The target was the inhibitor I9 domain of the alkaline proteinase from Hapsidospora chrysogena. The site lay across several of its strands and the adjoining loops, and the binder was a helical minibinder of 86 residues.

Target sequence: KYIVTLKEGASNFDSHISWVSDIHKRSLSRRSTAGIEKEFHIDTFNAYVGEFDETTIEEIKNNPDVLEVEEDQIWHL

Starting binder sequence: SLPDLDGVFVRVLSEVYDEAKAKGLSKEEIKEAFPRKIEENPIGRRVFDDAKKRPEGRRLLKKFDRNLDAFAEELEEEIKEELANQ

This is the structural model for those sequences.
């Protein structure tokens, strides 16, 4: 599971989400990964949480609108 | 290693979202839940405390306060609409 944060004020959040959804639909793992699970579109703050395979997450990382991708490894101690 | 400040914000928003939907929280209750979840999580507490020490961190925390207010208002409206449709 990954947390993806977009650059502040990214103007095309809906387009980005559609693009990610299209990549996920074409992935070999689409039946075993959930894809986008939650979206946060709050003023100029845009982020989403989802489950993606490595190929999909590498494409996401290369998108110029993406500020940061973080794996949700350990949050609860 | 510790997660980034933005990541902690998103993680806690996700937890507050789930609690608010499960319990039907008001805007005020949503806004109170956020700092409580930060304080209850040693990782979150550490990251936020460290951010307070830096000018850039303090600037981001002020931005997050505005984002939290908008998030809580919209989430309360979503919950009210769902209850009205039941």
């Amino acid at each position: 599971k990954y947390i993806v944060t977009l650059k502040e004020g990214a103007s095309n959040f809906d387009s980005h989400i559609s693009w990610v959804s299209d990549i996920h639909k074409r992935s070999l793992s689409r039946r075993s990964t959930a894809g986008i699970e939650k979206e946060f579109h709050i003023d100029t703050f845009n982020a989403y949480v989802g489950e993606f395979d490595e190929t999909t997450i590498e494409e996401i990382k290369n998108n110029p609108d993406v500020l940061e991708v973080e794996e949700d490894q350990i949050w609860h101690l | 290693s510790l997660p980034d400040l933005d990541g902690v914000f998103v993680r806690v928003l996700s937890e507050v979202y789930d609690e608010a939907k499960a319990k039907g929280l008001s805007k005020e209750e949503i806004k109170e839940a956020f700092p409580r979840k930060i304080e209850e999580n040693p990782i979150g507490r550490r990251v936020f405390d460290d951010a307070k020490k830096r000018p850039e961190g303090r600037r981001l925390l002020k931005k997050f306060d505005r984002n939290l207010d908008a998030f809580a208002e919209e989430l309360e409206e979503e919950i009210k609409e769902e209850l009205a449709n039941q």

On the target, the site included the nonpolar residues I3, F40, I42 and F45, a loop carrying W75, the basic K38, and the acidic E68, E70 and D72. All structures and binding effects described here were computed, and none was measured. Each mutant was made from, and compared with, the current lead, initially the starting binder.

The first mutation, L to K at position 13, was predicted to be strongly affinity-reducing. In the binder's first helix, L13 had rested against target F40. The mutant could not be placed reliably, but a charge probably suited that aromatic surface poorly. Leucine stayed.

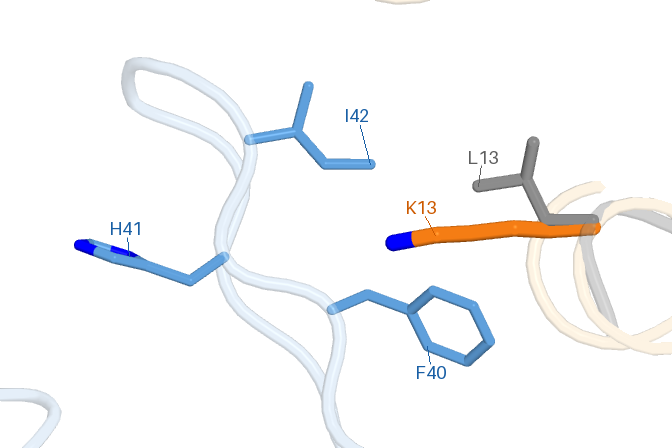
L to K at position 13, overlaid on the lead's pose, with the old side chain gray, the new one orange, and target F40, H41 and I42 blue. Each close-up shows one of several predicted models, with close polar atoms joined by dashes; the text goes by what most predictions agree on, which may be fewer bonds.

Changing F to N at position 71 was expected to make binding far weaker. From the fourth helix, F71 had covered target F40 and I42. No dependable pose emerged, though a small polar amide would plausibly leave both exposed. The lead was unchanged.

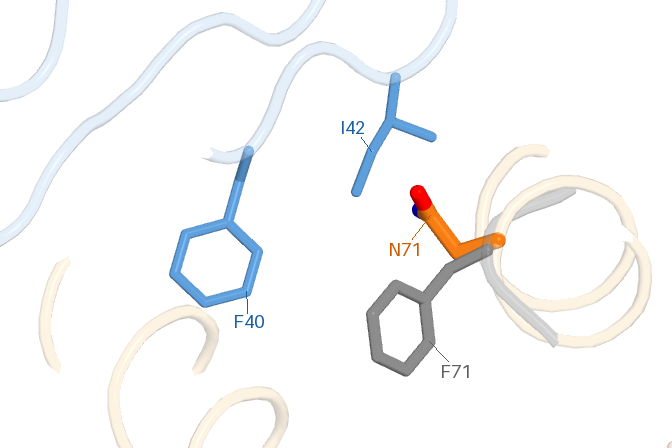
F to N at position 71, overlaid on the lead's pose beside target F40 and I42.

The computed binding call for E to N at position 15 was a loss. E15, in the first helix, had hydrogen-bonded to target W75. Asparagine may have been too short to reach, although the mutant's placement was too uncertain to tell. Glutamate was retained.

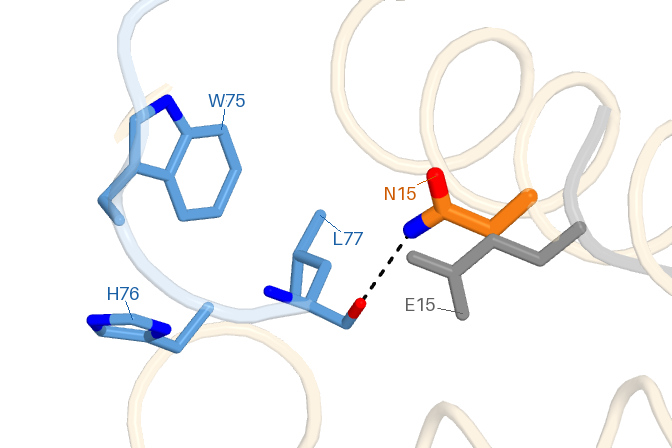
E to N at position 15, with target W75, H76 and L77.

For N to L at position 67, the predicted effect on binding was favorable. In the fourth helix, asparagine had touched only target I42, whereas leucine also reached F45, presumably a better match for two nonpolar neighbors. Elsewhere, binder V10 gained target A47, while binder R11 lost its links to target E70 and E71, and binder S14 its backbone hydrogen bond to target K38. This mutant became the current lead.

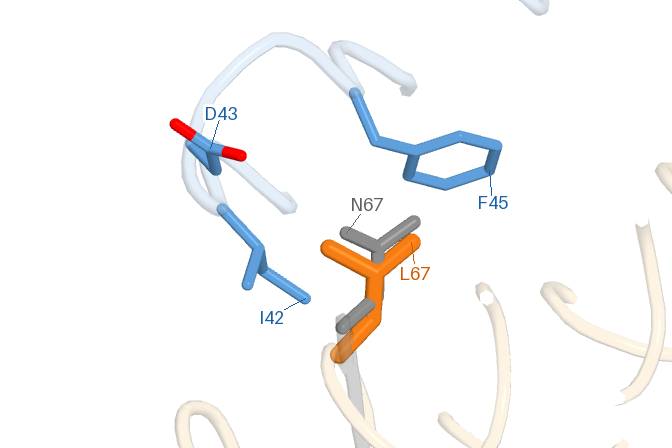
N to L at position 67, with target I42, D43 and F45.

With I to E at position 43, modelled binding went down. The isoleucine, in the third helix, had nestled against target W75 and L77, while glutamate held no lasting contact, suggesting that this spot needed a nonpolar partner. Binder P3 also lost touch with target I74. The mutation was dropped.

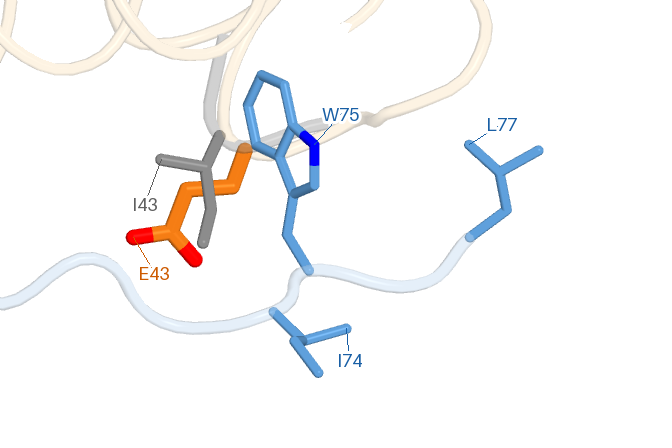
I to E at position 43, with target I74, W75 and L77.

The mutation R to N at position 11 was predicted to be roughly affinity-neutral. This first-helix residue stayed against target W75, and its salt bridge to target D72 became a hydrogen bond. Removing a positive charge near target K1 may have offset that trade. The lead kept arginine.

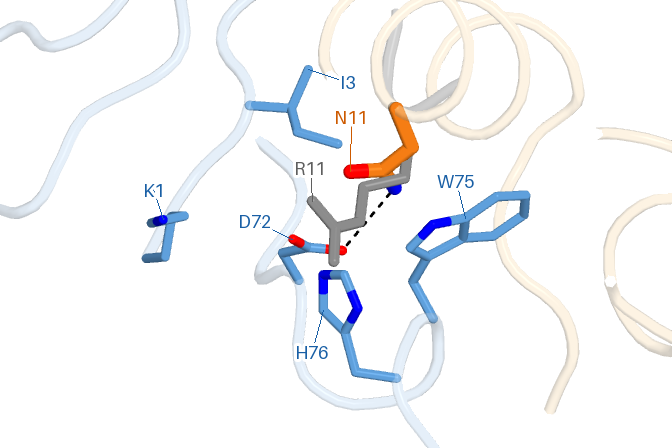
R to N at position 11, with target K1, I3, D72, W75 and H76.

Introducing L to Y at position 13 was expected to make binding weaker. Both side chains lay against target F40, and binder R11 even regained its salt bridge to target E70, so the contacts did not explain the decline. Tyrosine's bulk or hydroxyl may have fitted less well, and leucine remained.

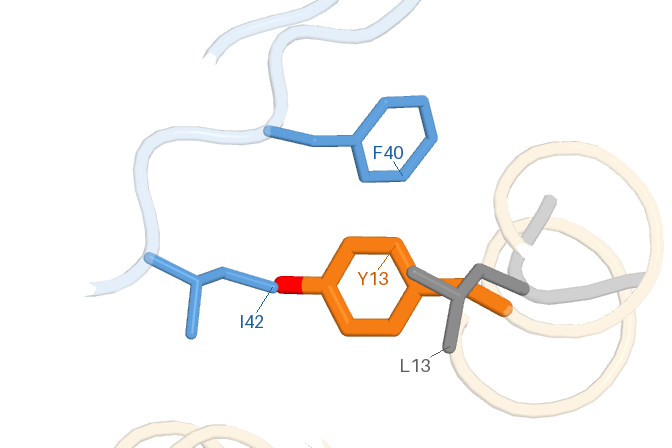
L to Y at position 13, with target F40 and I42.

For D to S at position 4, the computed binding call was a gain. This loop aspartate had placed a negative charge beside target E68 and E70. Serine kept the backbone hydrogen bond to E70 and added hydrogen bonds to both glutamates, probably replacing repulsion with attraction. The current lead now carried S4 together with L67.

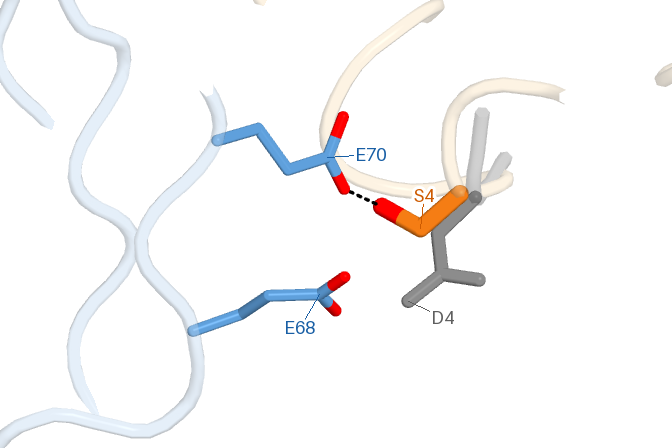
D to S at position 4, with target E68 and E70.

The predicted effect of L to I at position 67 was about neutral for binding. Isoleucine met target I42 and F45 just as leucine had, which suggested that nonpolar character mattered more here than branching. Leucine was carried forward.

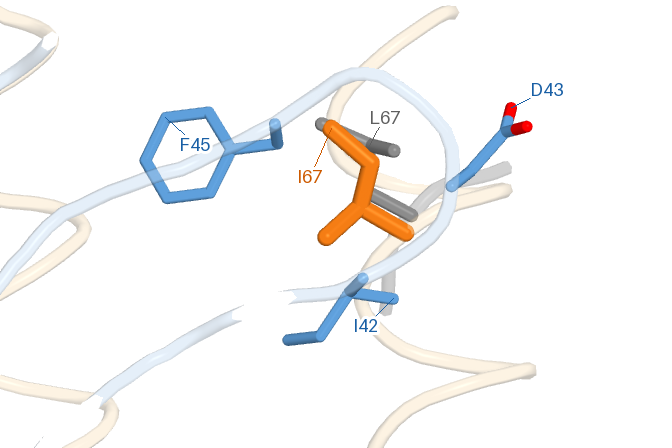
L to I at position 67, with target I42, D43 and F45.

After S to M at position 14, modelled binding essentially stayed put. Serine, in the first helix, had hydrogen-bonded to target K38 and touched F40. Methionine kept F40 and reached target V49, but the hydrogen bond disappeared, as did the salt bridge from binder D18 to K38. The added packing and a new bridge from binder R66 to target D43 may have balanced those losses. The mutation was not adopted.

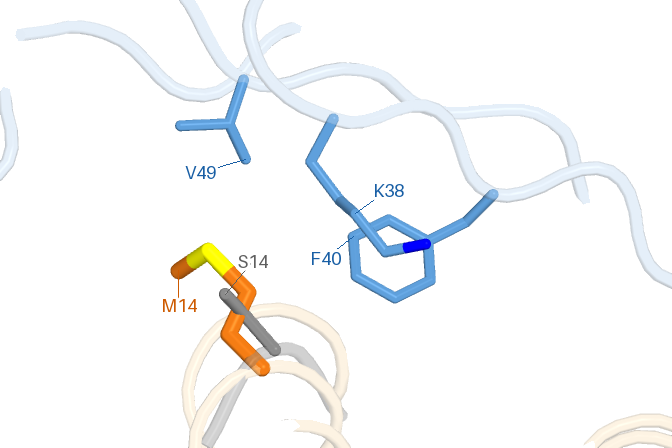
S to M at position 14, with target K38, F40 and V49.

The prediction for F to H at position 9 was affinity-reducing. Both rings leaned from the first helix onto target F45, so no lost contact accounted for the result. The smaller, more polar histidine was probably a poorer partner for that phenyl ring, and F9 stayed.

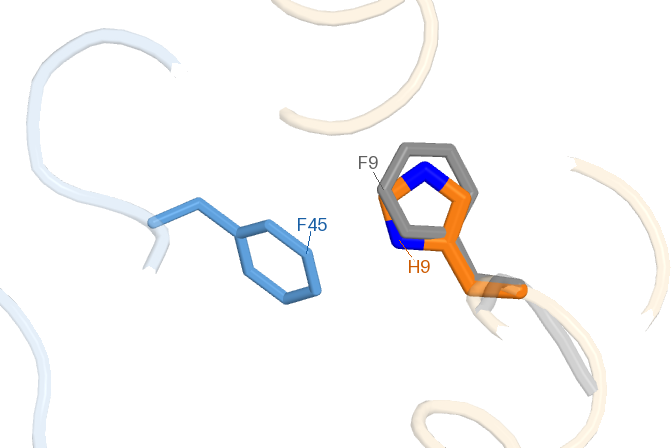
F to H at position 9, with target F45.

Changing G to A at position 7 was expected to make little difference to binding. Glycine had only grazed target I3 and E70, and alanine settled against E70. One methyl group beside a charged residue apparently offered little, and the lead kept glycine.

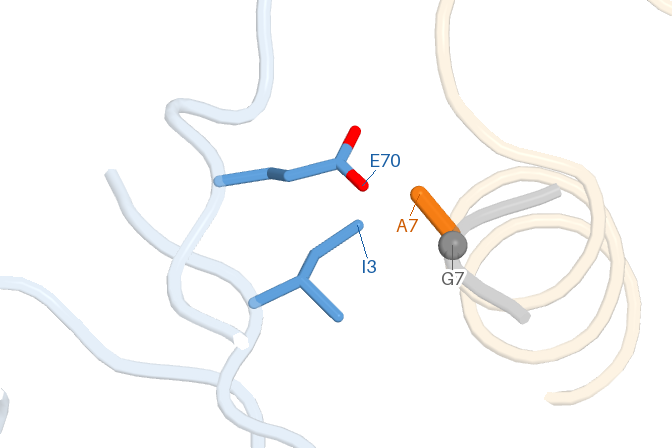
G to A at position 7, with target I3 and E70.

The computed binding call for D to R at position 6 was a gain. Aspartate, early in the first helix, had touched target T5. Arginine instead lay along the target's L67 and E68 and formed a salt bridge with E68, so both its length and its charge seemed to suit this acidic edge. Binder N41 also gained a hydrogen bond to the backbone of target W75. R6 joined the current lead.

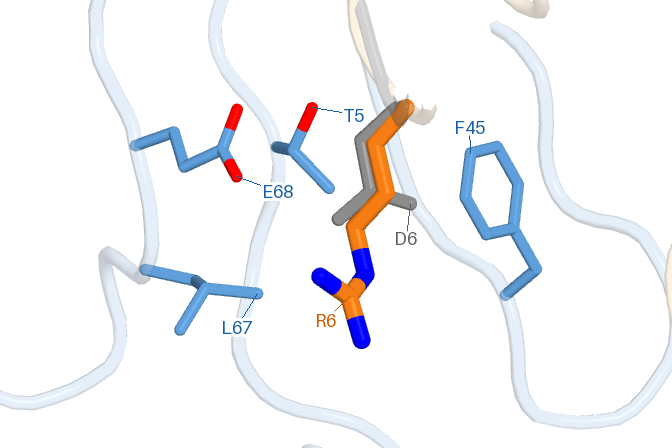
D to R at position 6, with target T5, F45, L67 and E68.

For V to F at position 10, the predicted effect on binding was highly unfavorable. Valine had sat among target I3, F40 and F45, while phenylalanine exchanged I3 for A47. Binder R6 lost its salt bridge to target E68, and binder F9 lost target F45, which binder L60 and K63 now touched. The large ring probably crowded the site and displaced its neighbors. Valine was retained.

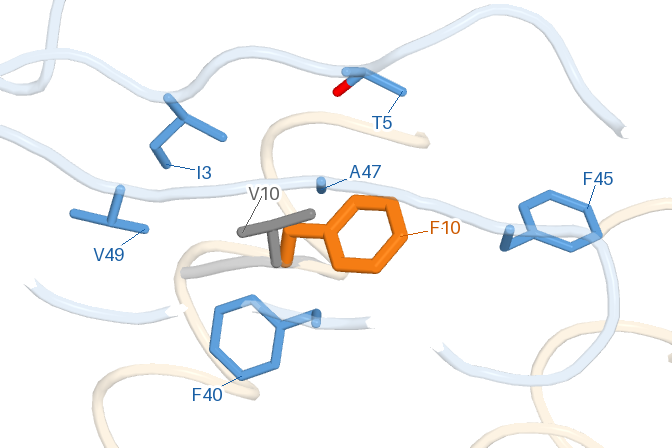
V to F at position 10, with target I3, T5, F40, F45, A47 and V49.

With D to W at position 18, modelled binding went down. The first-helix aspartate had formed a salt bridge with target K38, whereas tryptophan found no stable partner. Binder S14 lost its hydrogen bond to K38 too, and this time no new packing appeared to compensate. The mutant was set aside.

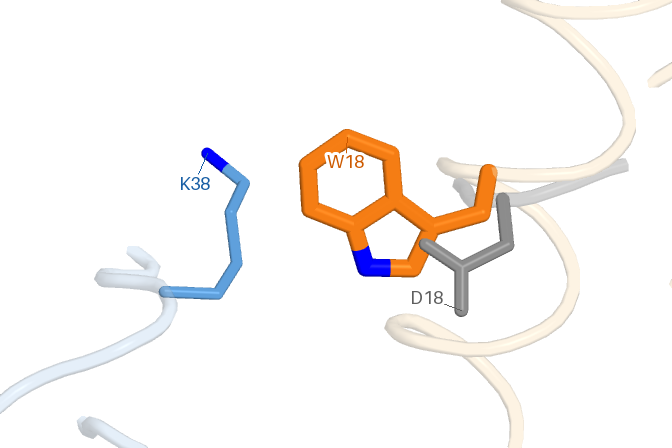
D to W at position 18, with target K38.

Repeated on the current lead, L to K at position 13 was predicted to be strongly affinity-reducing. Lysine lay against target F40 as leucine had, but binder R6 lost its salt bridge to target E68. New contacts elsewhere, including a hydrogen bond from binder K63 to target T44, did not make up the difference. The likely cost was stripping water from a charged group on a nonpolar surface, and leucine again stayed.

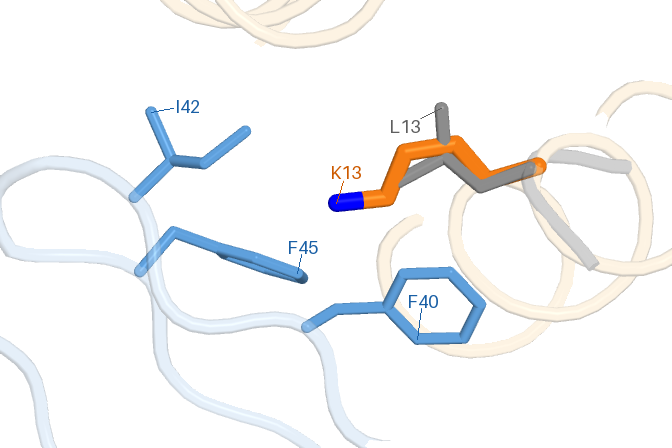
L to K at position 13, with target F40, I42 and F45.

The best design overall combined D to S at position 4, D to R at position 6 and N to L at position 67. It was predicted to bind far better than the starting binder, and its interface was modelled with confidence.

Final binder sequence: SLPSLRGVFVRVLSEVYDEAKAKGLSKEEIKEAFPRKIEENPIGRRVFDDAKKRPEGRRLLKKFDRLLDAFAEELEEEIKEELANQ

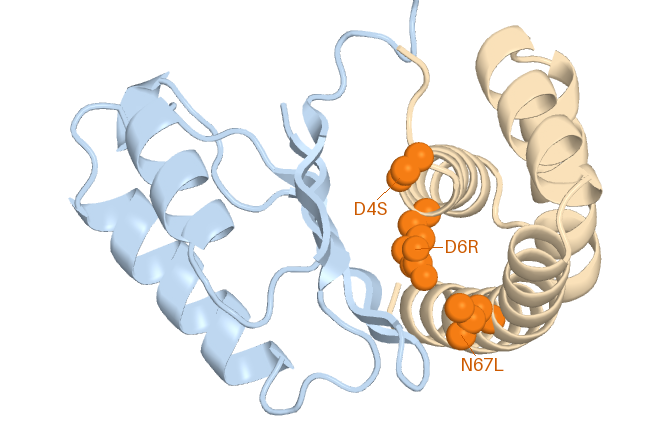
The final complex, with the target pale blue, the binder pale orange, and side chains that differ from the start as orange spheres.

Taken together, the predictions favored a closely fitted nonpolar core, with binder F9, V10, L13, L67 and F71 covering target I3, F40, I42 and F45. That meant phenylalanine at positions 9 and 71, compact valine at 10, leucine at 13, and either leucine or isoleucine at 67. Beside target W75, they preferred a nonpolar residue at binder position 43 and a hydrogen-bonding glutamate at 15.

Around that core, they favored polar groups matched to the target's charges: serine at position 4 and arginine at 6 near the target's E68 and E70, and aspartate at 18 opposite its K38. Binder positions 7, 11 and 14 each tolerated the one alternative tried. The choices predicted to be worth avoiding were a negative charge beside the acidic edge, polar or charged replacements on the nonpolar surfaces, and bulky rings at positions 10, 13 and 18.